# Editing a nanobody against a Roadblock/LAMTOR2 domain

How can a binder cover exposed hydrophobic side chains when charged ones lie all around them? That was the problem posed by this Roadblock/LAMTOR2 domain-containing protein from unclassified Planctomycetota. All structures and outcomes here were computed, not measured, and real binding may differ.

Target sequence: MNIYESLSSPSFTMNEQIARQVFDTVPEGGPLVLIMDRHGNRWPSNSDQFARLNISESLLEELCAKIDDGDEPIITQVHEYSIVAAGLATEQRDCGCILIAVPQSSPESTFSNVDLIEMLLGQFNVIARLIEKNNLLYEAQLRHYRVGAQSAIASN

Starting nanobody: QVQLVESGGGLVQAGGSLRLSCAASGYTDSILFMGWFRQAPGKEREGVAAMFFEEDKALYADSVKGRFTISRDKGKNTVYLQMDSLKPEDTATYYCAALVELSGGQYSLQWGQGTQVTVSS

Co-folded model of the target and the binder:
């Protein structure tokens, strides 16, 4: 079933440069972060360390499914990491998922980690909203420019 | 989806007491912890106290140890926060939260709507 593709818009696009700017907000020695979009693209904050977590594709799909069901944030355990998964969304669209892997943690540690988790999720969601607004403004400017260019051609 | 309902907030003078309660309702298989978080204007939400149901143990933020006591009613999925010796710096919106077990060894952090506690000097 492809209902999510029919509801999605390509107006919000994550790329390597934007993902890196998001990762620059993460404290050194802090959690690992993975950003995933709805097109299969993934941006880990540290590819080698993320690969060592050995998170299966089936777990990623299950986390995203539970996020889509509205149960976010979802917390699970992979080895010594507590994985916090949440939606990356804007006012207009669901834009993908983010995973925050907190080392030396358990689901019980969520009580002590909420301030860090909320700070990171908040920063990422602000950045996502700014990117979307820039994309919408650029598209509107392009439509305005195209109309103006068509009118100028018709005048001649 | 779990619903968390807080009550017991209000205005109190410094040195006074309040008792908050939070009841969980709706579909709930098992809860790892229920507890309280607070957020003052311009600050991030911070943990205050939690009751871990399997261990039957409480955990407190250092700033409230000895003044606040969390307890639960095992039959009702309800937790209580007794707040004694209140200080103006305890002024905040207090949120109930529950970490609810889902299928597959996963958990969801669920939030209440919050209740205001205001401590005047």
């Amino acid at each position: 079933m492809n209902i999510y593709e029919s509801l999605s818009s390509p107006s919000f696009t994550m790329n390597e440069q934007i993902a890196r700017q998001v990762f620059d907000t993460v404290p050194e020695g802090g959690p690992l972060v993975l950003i995933m979009d709805r097109h299969g693209n993934r941006w880990p904050s540290n590819s080698d360390q993320f690969a060592r977590l050995n998170i299966s594709e089936s777990l990623l799909e299950e986390l995203c499914a539970k996020i889509d069901d509205g149960d976010e944030p979802i917390i699970t355990q992979v080895h010594e990491y507590s994985i916090v998964a949440a939606g990356l969304a804007t006012e207009q669209r669901d834009c993908g998922c983010i995973l925050i892997a907190v080392p030396q943690s358990s689901p019980e540690s969520t009580f002590s980690n909420v301030d860090l988790i909320e700070m990171l999720l908040g920063q990422f969601n602000v950045i996502a909203r700014l990117i979307e607004k820039n994309n919408l403004l650029y598209e509107a400017q392009l439509r305005h420019y195209r109309v103006g260019a068509q009118s100028a051609i018709a005048s001649n | 989806q779990v619903q968390l309902v807080e009550s017991g907030g209000g205005l109190v003078q410094a040195g006074g007491s309040l008792r908050l309660s939070c009841a969980a309702s709706g579909y709930t298989d098992s809860i790892l912890f229920m507890g309280w978080f607070r957020q003052a204007p311009g600050k991030e939400r911070e943990g205050v106290a939690a009751m871990f149901f399997e261990e039957d143990k409480a955990l407190y933020a250092d700033s409230v140890k000895g003044r606040f006591t969390i307890s639960r009613d095992k039959g009702k999925n309800t937790v209580y926060l007794q707040m004694d010796s209140l200080k103006p710096e305890d002024t905040a919106t207090y949120y109930c939260a529950a970490l609810v077990e889902l299928s597959g060894g996963q958990y969801s952090l669920q939030w209440g709507q919050g209740t205001q506690v205001t401590v005047s000097s």

At the start, the binder's Phe33, Phe37, Ala50 and Leu59 surrounded Phe111 on a target helix, while CDR3 ran along the target strand from Ile74 to Thr76. Each design was compared with the best so far, called the baseline. Residues below are the binder's unless assigned to the target.

## Design 1: p.Ala50Gly, p.Leu102Lys, p.Tyr107Pro

Combining p.Ala50Gly in CDR2 with p.Leu102Lys and p.Tyr107Pro in CDR3 was predicted to be severely damaging. No reliable pose emerged. Proline lacks an amide hydrogen and may have disrupted the backbone pairing of Tyr107 with target Ile75, though the edits were not separated.

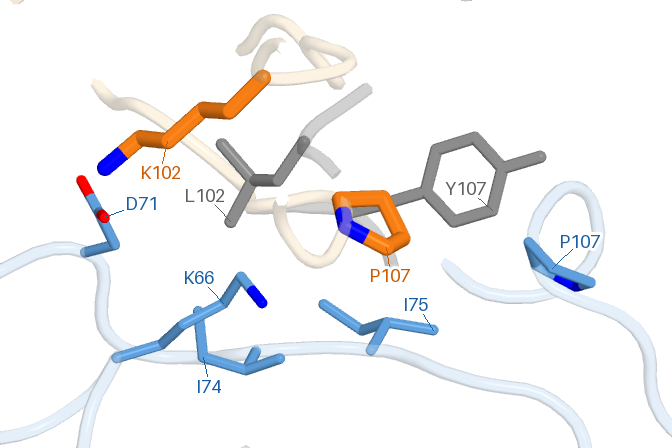
Edits p.Tyr107Pro and p.Leu102Lys overlaid on the earlier pose near target Lys66 and Ile75, with old side chains gray, new ones orange and target residues blue. These views use one predicted model apiece and draw its polar contacts as dashes; a bond that most other predictions lack is treated as absent in the text.

## Design 2: p.Leu32Gly, p.Phe33Tyr

With p.Leu32Gly and p.Phe33Tyr in CDR1, the modelled interaction got much weaker. Gly32 gave up leucine's contact with target Glu108, while Tyr33 kept target Phe111 and added target Pro107 and Glu108. Framework Arg45 lost its salt bridge to target Glu118, suggesting a wider shift.

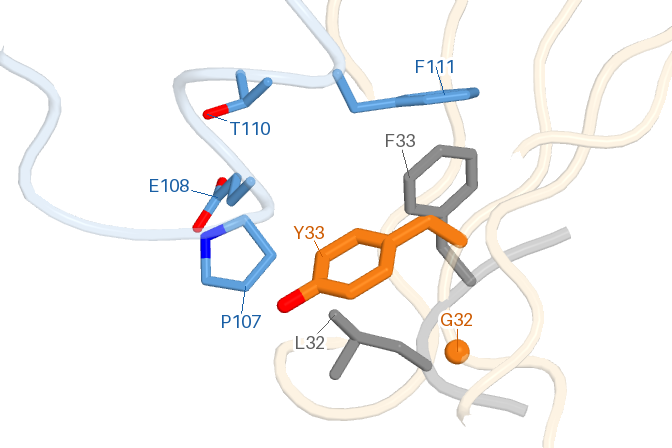
Edits p.Phe33Tyr and p.Leu32Gly beside target Pro107, Glu108 and Phe111.

## Design 3: p.Phe53Tyr, p.Leu102Ile, p.Ser108Lys

Together, p.Phe53Tyr in CDR2 and p.Leu102Ile and p.Ser108Lys in CDR3 were predicted to be advantageous, and all entered the baseline. Position 53 stayed off the interface, and Ile102 only grazed target Ile74. Lys108 lost serine's hydrogen bond to the target Asp71 backbone but brought positive charge near that acidic loop. This may have helped, as may the separation of Glu55 from the like-charged target Glu108.

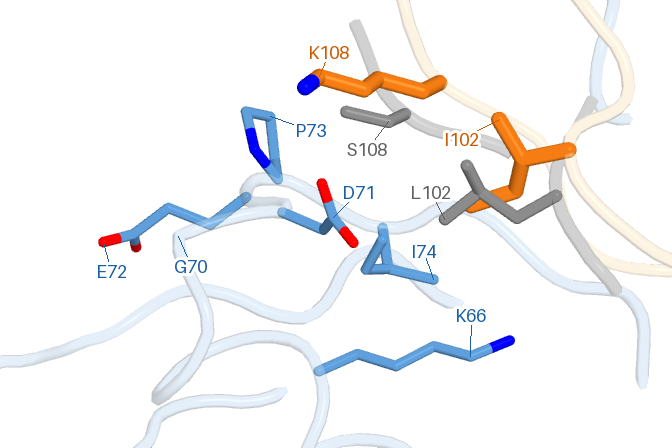
Edits p.Ser108Lys and p.Leu102Ile near target Gly70 through Ile74.

## Design 4: p.Leu32Val, p.Leu59Ile, p.Leu99Asn

Spanning the three CDRs, p.Leu32Val, p.Leu59Ile and p.Leu99Asn made the modelled interaction far weaker. The leucines had covered target Pro107, Glu108 and Phe111, and the variant could not be placed with confidence. Altered branching and a polar amide perhaps spoiled that cover.

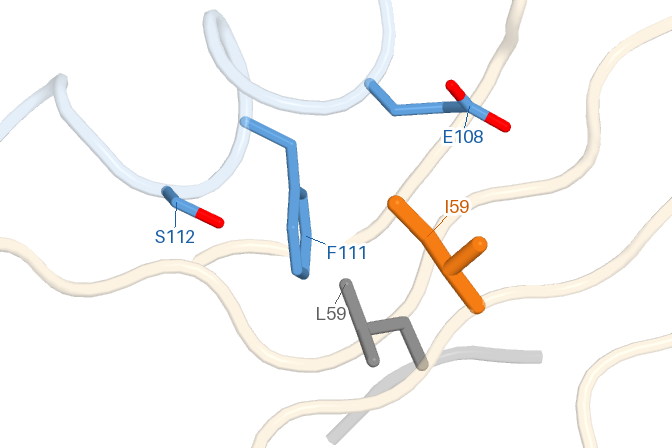
Edit p.Leu59Ile with target Glu108, Phe111 and Ser112.

## Design 5: p.Gln106Met

The modelled interaction got stronger with p.Gln106Met in CDR3, which was carried forward. Glutamine had hydrogen-bonded to target Glu62 and Lys66. Methionine lay against both, kept target Ile74 and reached target Leu63. Despite its charged rim, this hollow between helix and strand apparently preferred a nonpolar occupant.

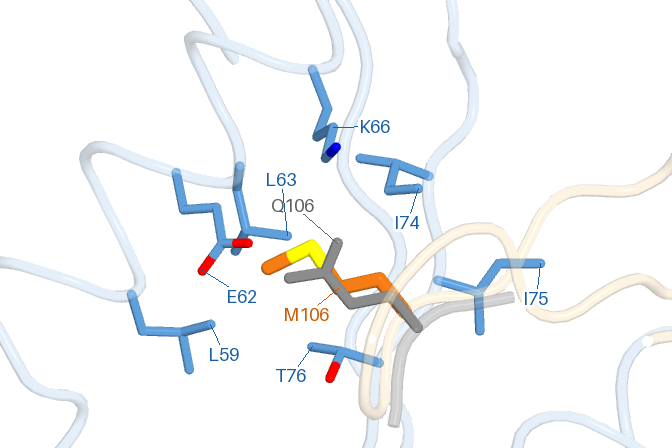
Edit p.Gln106Met among target Glu62, Leu63, Lys66 and Ile74.

## Design 6: p.Leu109Phe

On its own, p.Leu109Phe in CDR3 was predicted to be damaging. Leucine had touched target Thr110, and the ring added target Ile75 and Val114. However, Glu44 left target Asp115 and Leu99 left target Glu108, so fitting the extra bulk may have cost packing elsewhere.

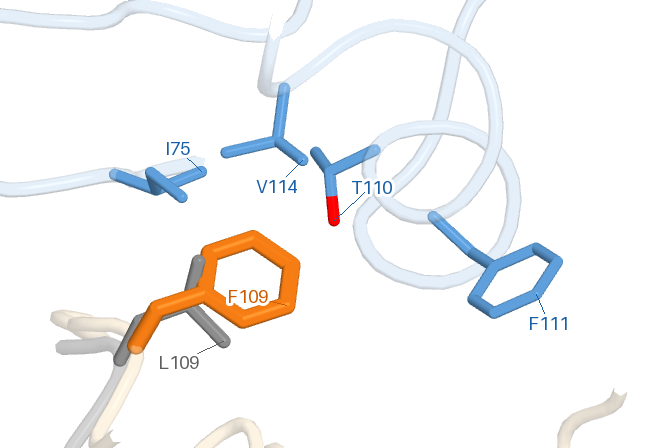
Edit p.Leu109Phe beside target Ile75, Thr110 and Val114.

## Design 7: p.Ser103Gly, p.Tyr107Lys, p.Leu109Pro

The CDR3 edits p.Ser103Gly, p.Tyr107Lys and p.Leu109Pro left the modelled interaction much weaker. Position 103 remained marginal. Lys107 kept the backbone bond to target Ile75 but lost tyrosine's packing there, and Pro109 met target Pro73 and Phe111 instead of Thr110. The Arg45 salt bridge to target Glu118 also broke, possibly because a reshaped loop moved the binder.

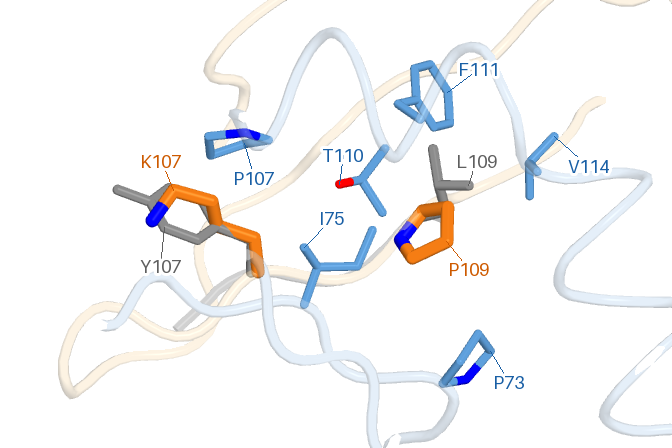
Edits p.Tyr107Lys and p.Leu109Pro near target Pro73, Ile75, Pro107 and Phe111.

## Design 8: p.Leu99Tyr, p.Met106Leu

Pairing p.Leu99Tyr with p.Met106Leu in CDR3 was predicted to be advantageous, giving a new baseline. Position 99 moved from target Pro107 and Glu108 to Ile75, while Leu106 stayed in the hollow, trading target Lys66 for Thr76. Leu32 and Phe33 gained target Thr110, and Phe33 also reached target Val114. Closer seating on the helix may explain the gain, which neither edit can claim alone.

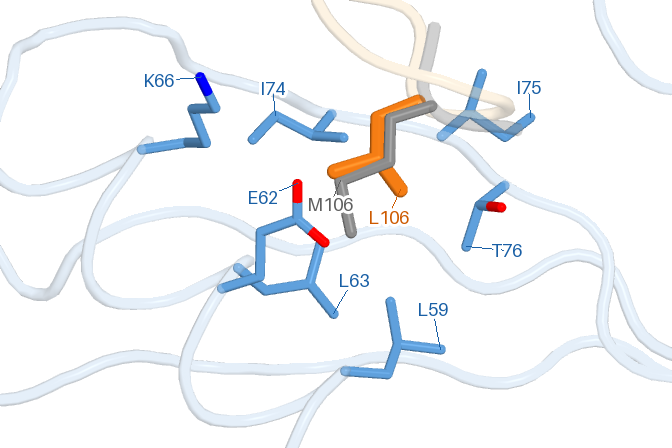
Edit p.Met106Leu among target Glu62, Leu63, Ile74 and Thr76.

## Design 9: p.Ala50Trp

After p.Ala50Trp in CDR2, the modelled interaction was far weaker. Tryptophan kept alanine's contact with target Phe111, hydrogen-bonded to that residue's backbone and reached target Ser112. Yet CDR1 lost target Thr110 and Val114, as though the large indole had propped the surfaces apart.

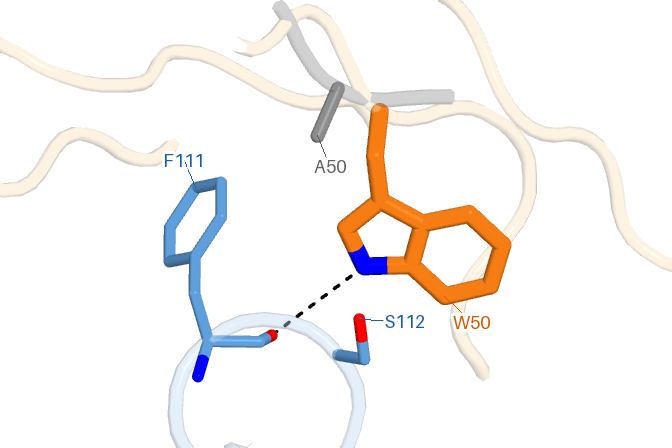
Edit p.Ala50Trp beside target Phe111 and Ser112.

## Design 10: p.Phe33His, p.Lys108Phe

Introducing p.Phe33His in CDR1 and p.Lys108Phe in CDR3 was predicted to be highly damaging. The more polar His33 retained target Phe111 but not Thr110 or Val114. Phe108 rested on target Ile74, giving up the salt bridge that lysine by then made with target Asp71. Either loss could have mattered.

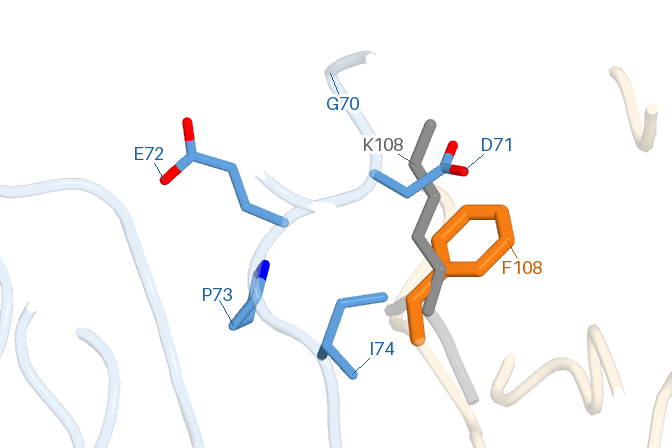
Edit p.Lys108Phe near target Asp71 and Ile74.

## Design 11: p.Phe33Leu, p.Tyr107Gln, p.Leu109Phe

The modelled interaction got weaker with p.Phe33Leu, p.Tyr107Gln and p.Leu109Phe. Leu33 held target Phe111 but exchanged target Thr110 and Val114 for Pro107 and Glu108. Gln107 preserved the backbone bond to target Ile75, whereas Phe109 spread onto the helix and lost leucine's backbone bond to target Pro73. Broader packing apparently did not compensate.

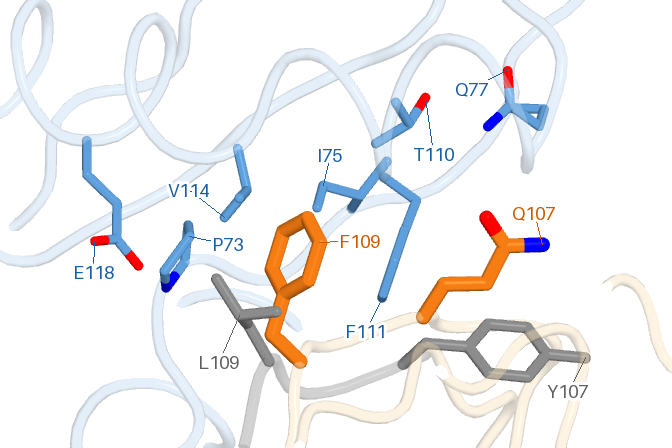
Edits p.Leu109Phe and p.Tyr107Gln with target Pro73, Ile75, Thr110 and Val114.

## Design 12: p.Met34Ile

The single CDR1 edit p.Met34Ile was predicted to be severely damaging. Neither side chain made lasting contact with the target, but neighbouring Leu32 and Phe33 lost target Thr110, and Phe33 lost target Val114. Position 34 usually faces the nanobody core, so a branched residue may have displaced the loop from beneath.

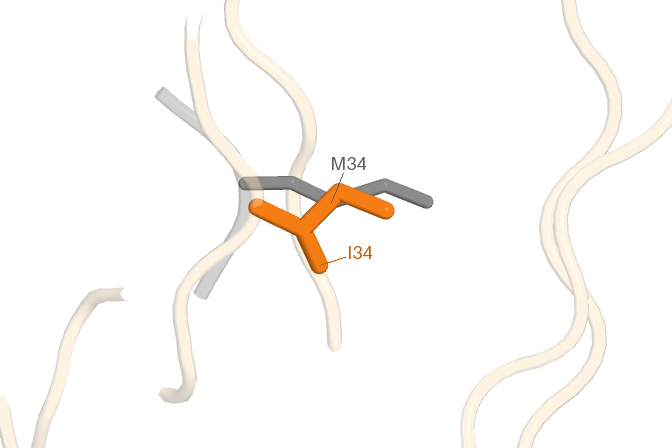
Edit p.Met34Ile, with no target residue near enough to draw.

## Design 13: p.Glu55Asp, p.Leu109Phe

Combined, p.Glu55Asp in CDR2 and p.Leu109Phe were predicted to be tolerated, but the baseline stayed. The shorter Asp55 no longer reached target Pro107. Phe109 exchanged target Pro73 and Glu118 for Ile75, Thr110 and Val114, seemingly an even trade in this background.

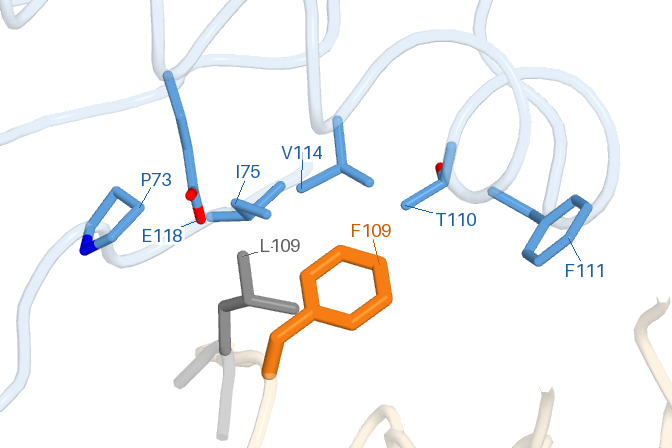
Edit p.Leu109Phe among target Pro73, Ile75, Val114 and Glu118.

## Design 14: p.Phe33Asn, p.Ala50Leu, p.Leu59Arg

With p.Phe33Asn in CDR1 and p.Ala50Leu and p.Leu59Arg in CDR2, the modelled interaction got much weaker. Asn33 retained only target Phe111, Leu50 extended to target Ser112, and Arg59 left target Glu108 to hydrogen-bond with that serine. The pocket around target Phe111 probably became too polar, too crowded or both.

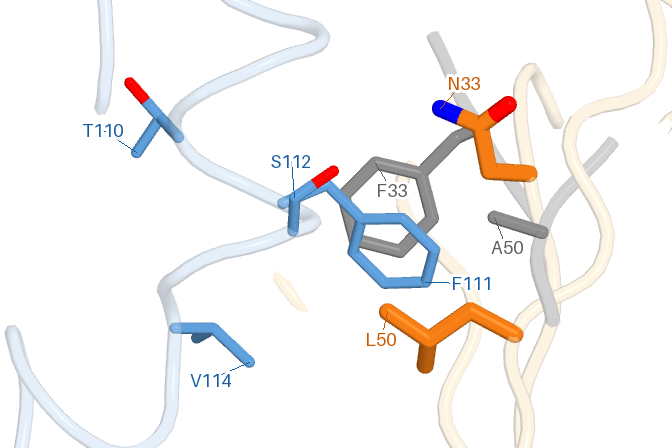
Edits p.Phe33Asn and p.Ala50Leu around target Phe111 and Ser112.

## Design 15: p.Leu32Val

Tried alone, p.Leu32Val left the modelled interaction about the same and was not kept. Valine touched target Pro107 instead of Thr110, and Phe33 shifted likewise. This edge of CDR1 seemed able to use either surface.

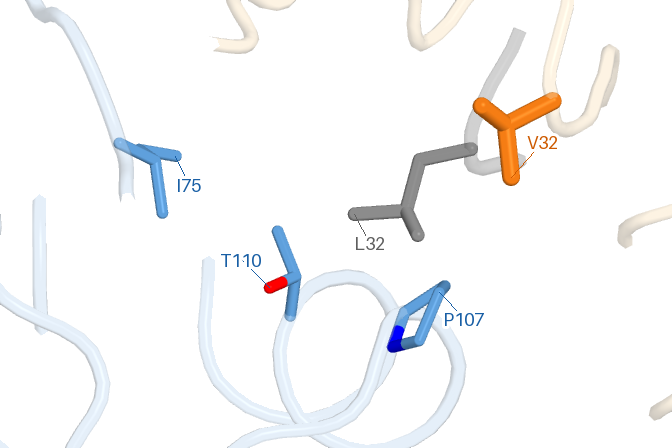
Edit p.Leu32Val near target Pro107 and Thr110.

## Design 16: p.Gly104Glu, p.Leu109Phe

The CDR3 pair p.Gly104Glu and p.Leu109Phe was predicted to be tolerated, without replacing the baseline. Position 104 had no persistent partner before or after, so the new charge probably faced solvent. Phe109 again swapped the backbone bond to target Pro73 for packing against target Ile75, Thr110 and Val114.

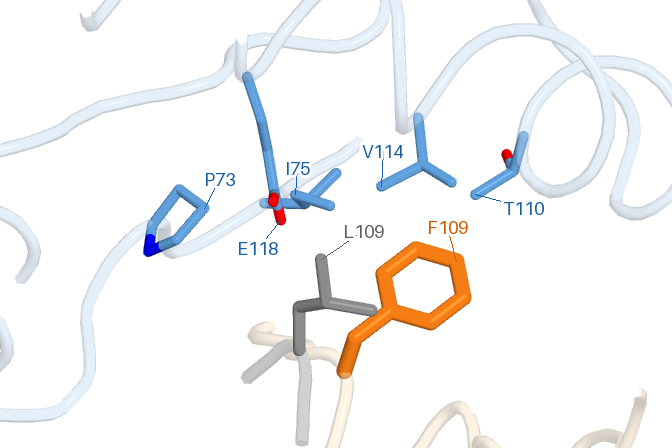
Edit p.Leu109Phe beside target Pro73, Ile75, Thr110 and Val114.

## Design 17: p.Leu32Ile

Under p.Leu32Ile in CDR1, the modelled interaction was essentially unchanged, and the baseline stood. Like valine, isoleucine moved from target Thr110 to Pro107. Phe33 lost target Thr110 and Val114 here too, so those losses alone cannot explain the damaging designs that shared them.

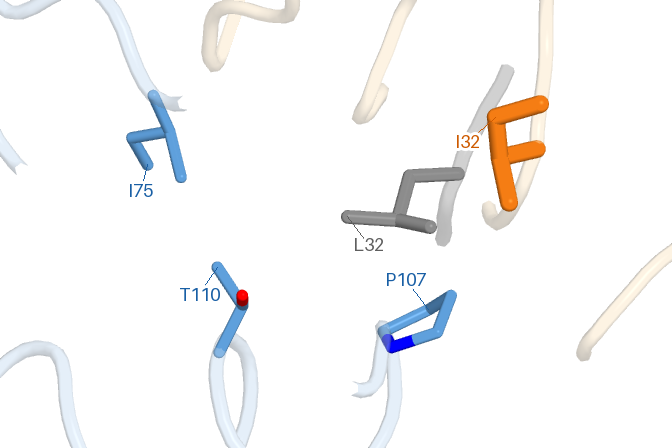
Edit p.Leu32Ile with target Ile75, Pro107 and Thr110.

## Design 18: p.Ser103Gly, p.Leu109Phe

Joining p.Ser103Gly to p.Leu109Phe in CDR3 was predicted to be tolerated, and neither was adopted. Glycine removed the hydrogen bond from Ser103 to target Glu62, while Phe109 again left target Pro73 and Glu118 for Ile75, Thr110 and Val114. The serine's bond appeared dispensable, at least alongside that ring.

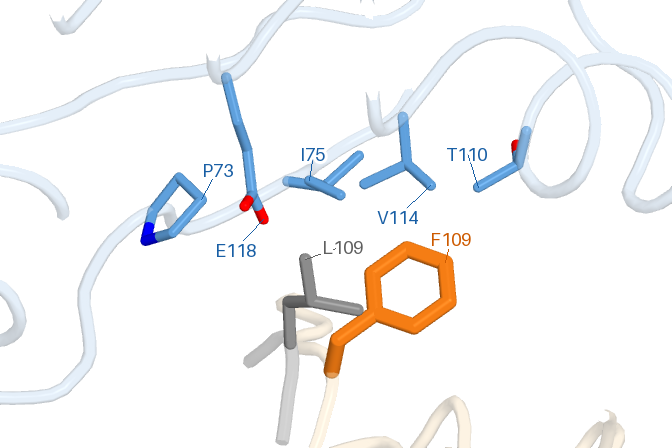
Edit p.Leu109Phe near target Ile75, Thr110, Val114 and Glu118.

## What this target wants from a binder

Design 8 was the best overall, with a modelled interaction far stronger than the start and a confidently predicted interface. It carried p.Phe53Tyr, p.Leu99Tyr, p.Leu102Ile, p.Gln106Leu and p.Ser108Lys.

Final sequence: QVQLVESGGGLVQAGGSLRLSCAASGYTDSILFMGWFRQAPGKEREGVAAMFYEEDKALYADSVKGRFTISRDKGKNTVYLQMDSLKPEDTATYYCAAYVEISGGLYKLQWGQGTQVTVSS

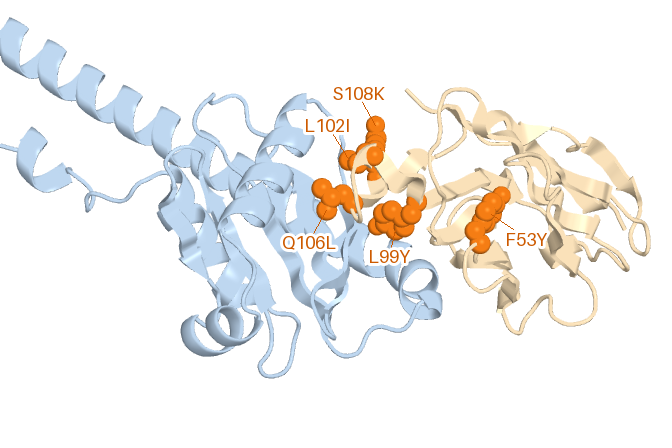
The whole final complex, with the target pale blue, the binder pale orange and side chains that differ from the start as orange spheres.

The predictions favored a hydrophobic pocket for target Phe111, built from aromatic Phe33, Phe37 and Phe52 with a small Ala50. At its edge, position 32 accepted leucine, valine or isoleucine.

In CDR3, they favored a nonpolar residue at 106 against target Leu63 and Ile74, the only gain isolated by a single edit. Tyr99 and Ile102 added cover over the strand, while the backbones of Gly105, Tyr107 and Leu109 hydrogen-bonded to target Thr76, Ile75 and Pro73, respectively. Around the rim, basic side chains met the acids: Lys108 paired with target Asp71, Lys57 with target Glu108, and Arg45 with target Asp115 and Glu118.

The predictions argued most directly against tryptophan at 50 and isoleucine at 34. Replacing Phe33 or putting proline at 107 or 109 also looked unfavorable, though only tested alongside other edits. Phenylalanine at 109 was at best tolerated despite its broader contacts, so the predictions favored side chains sized to fit over added bulk.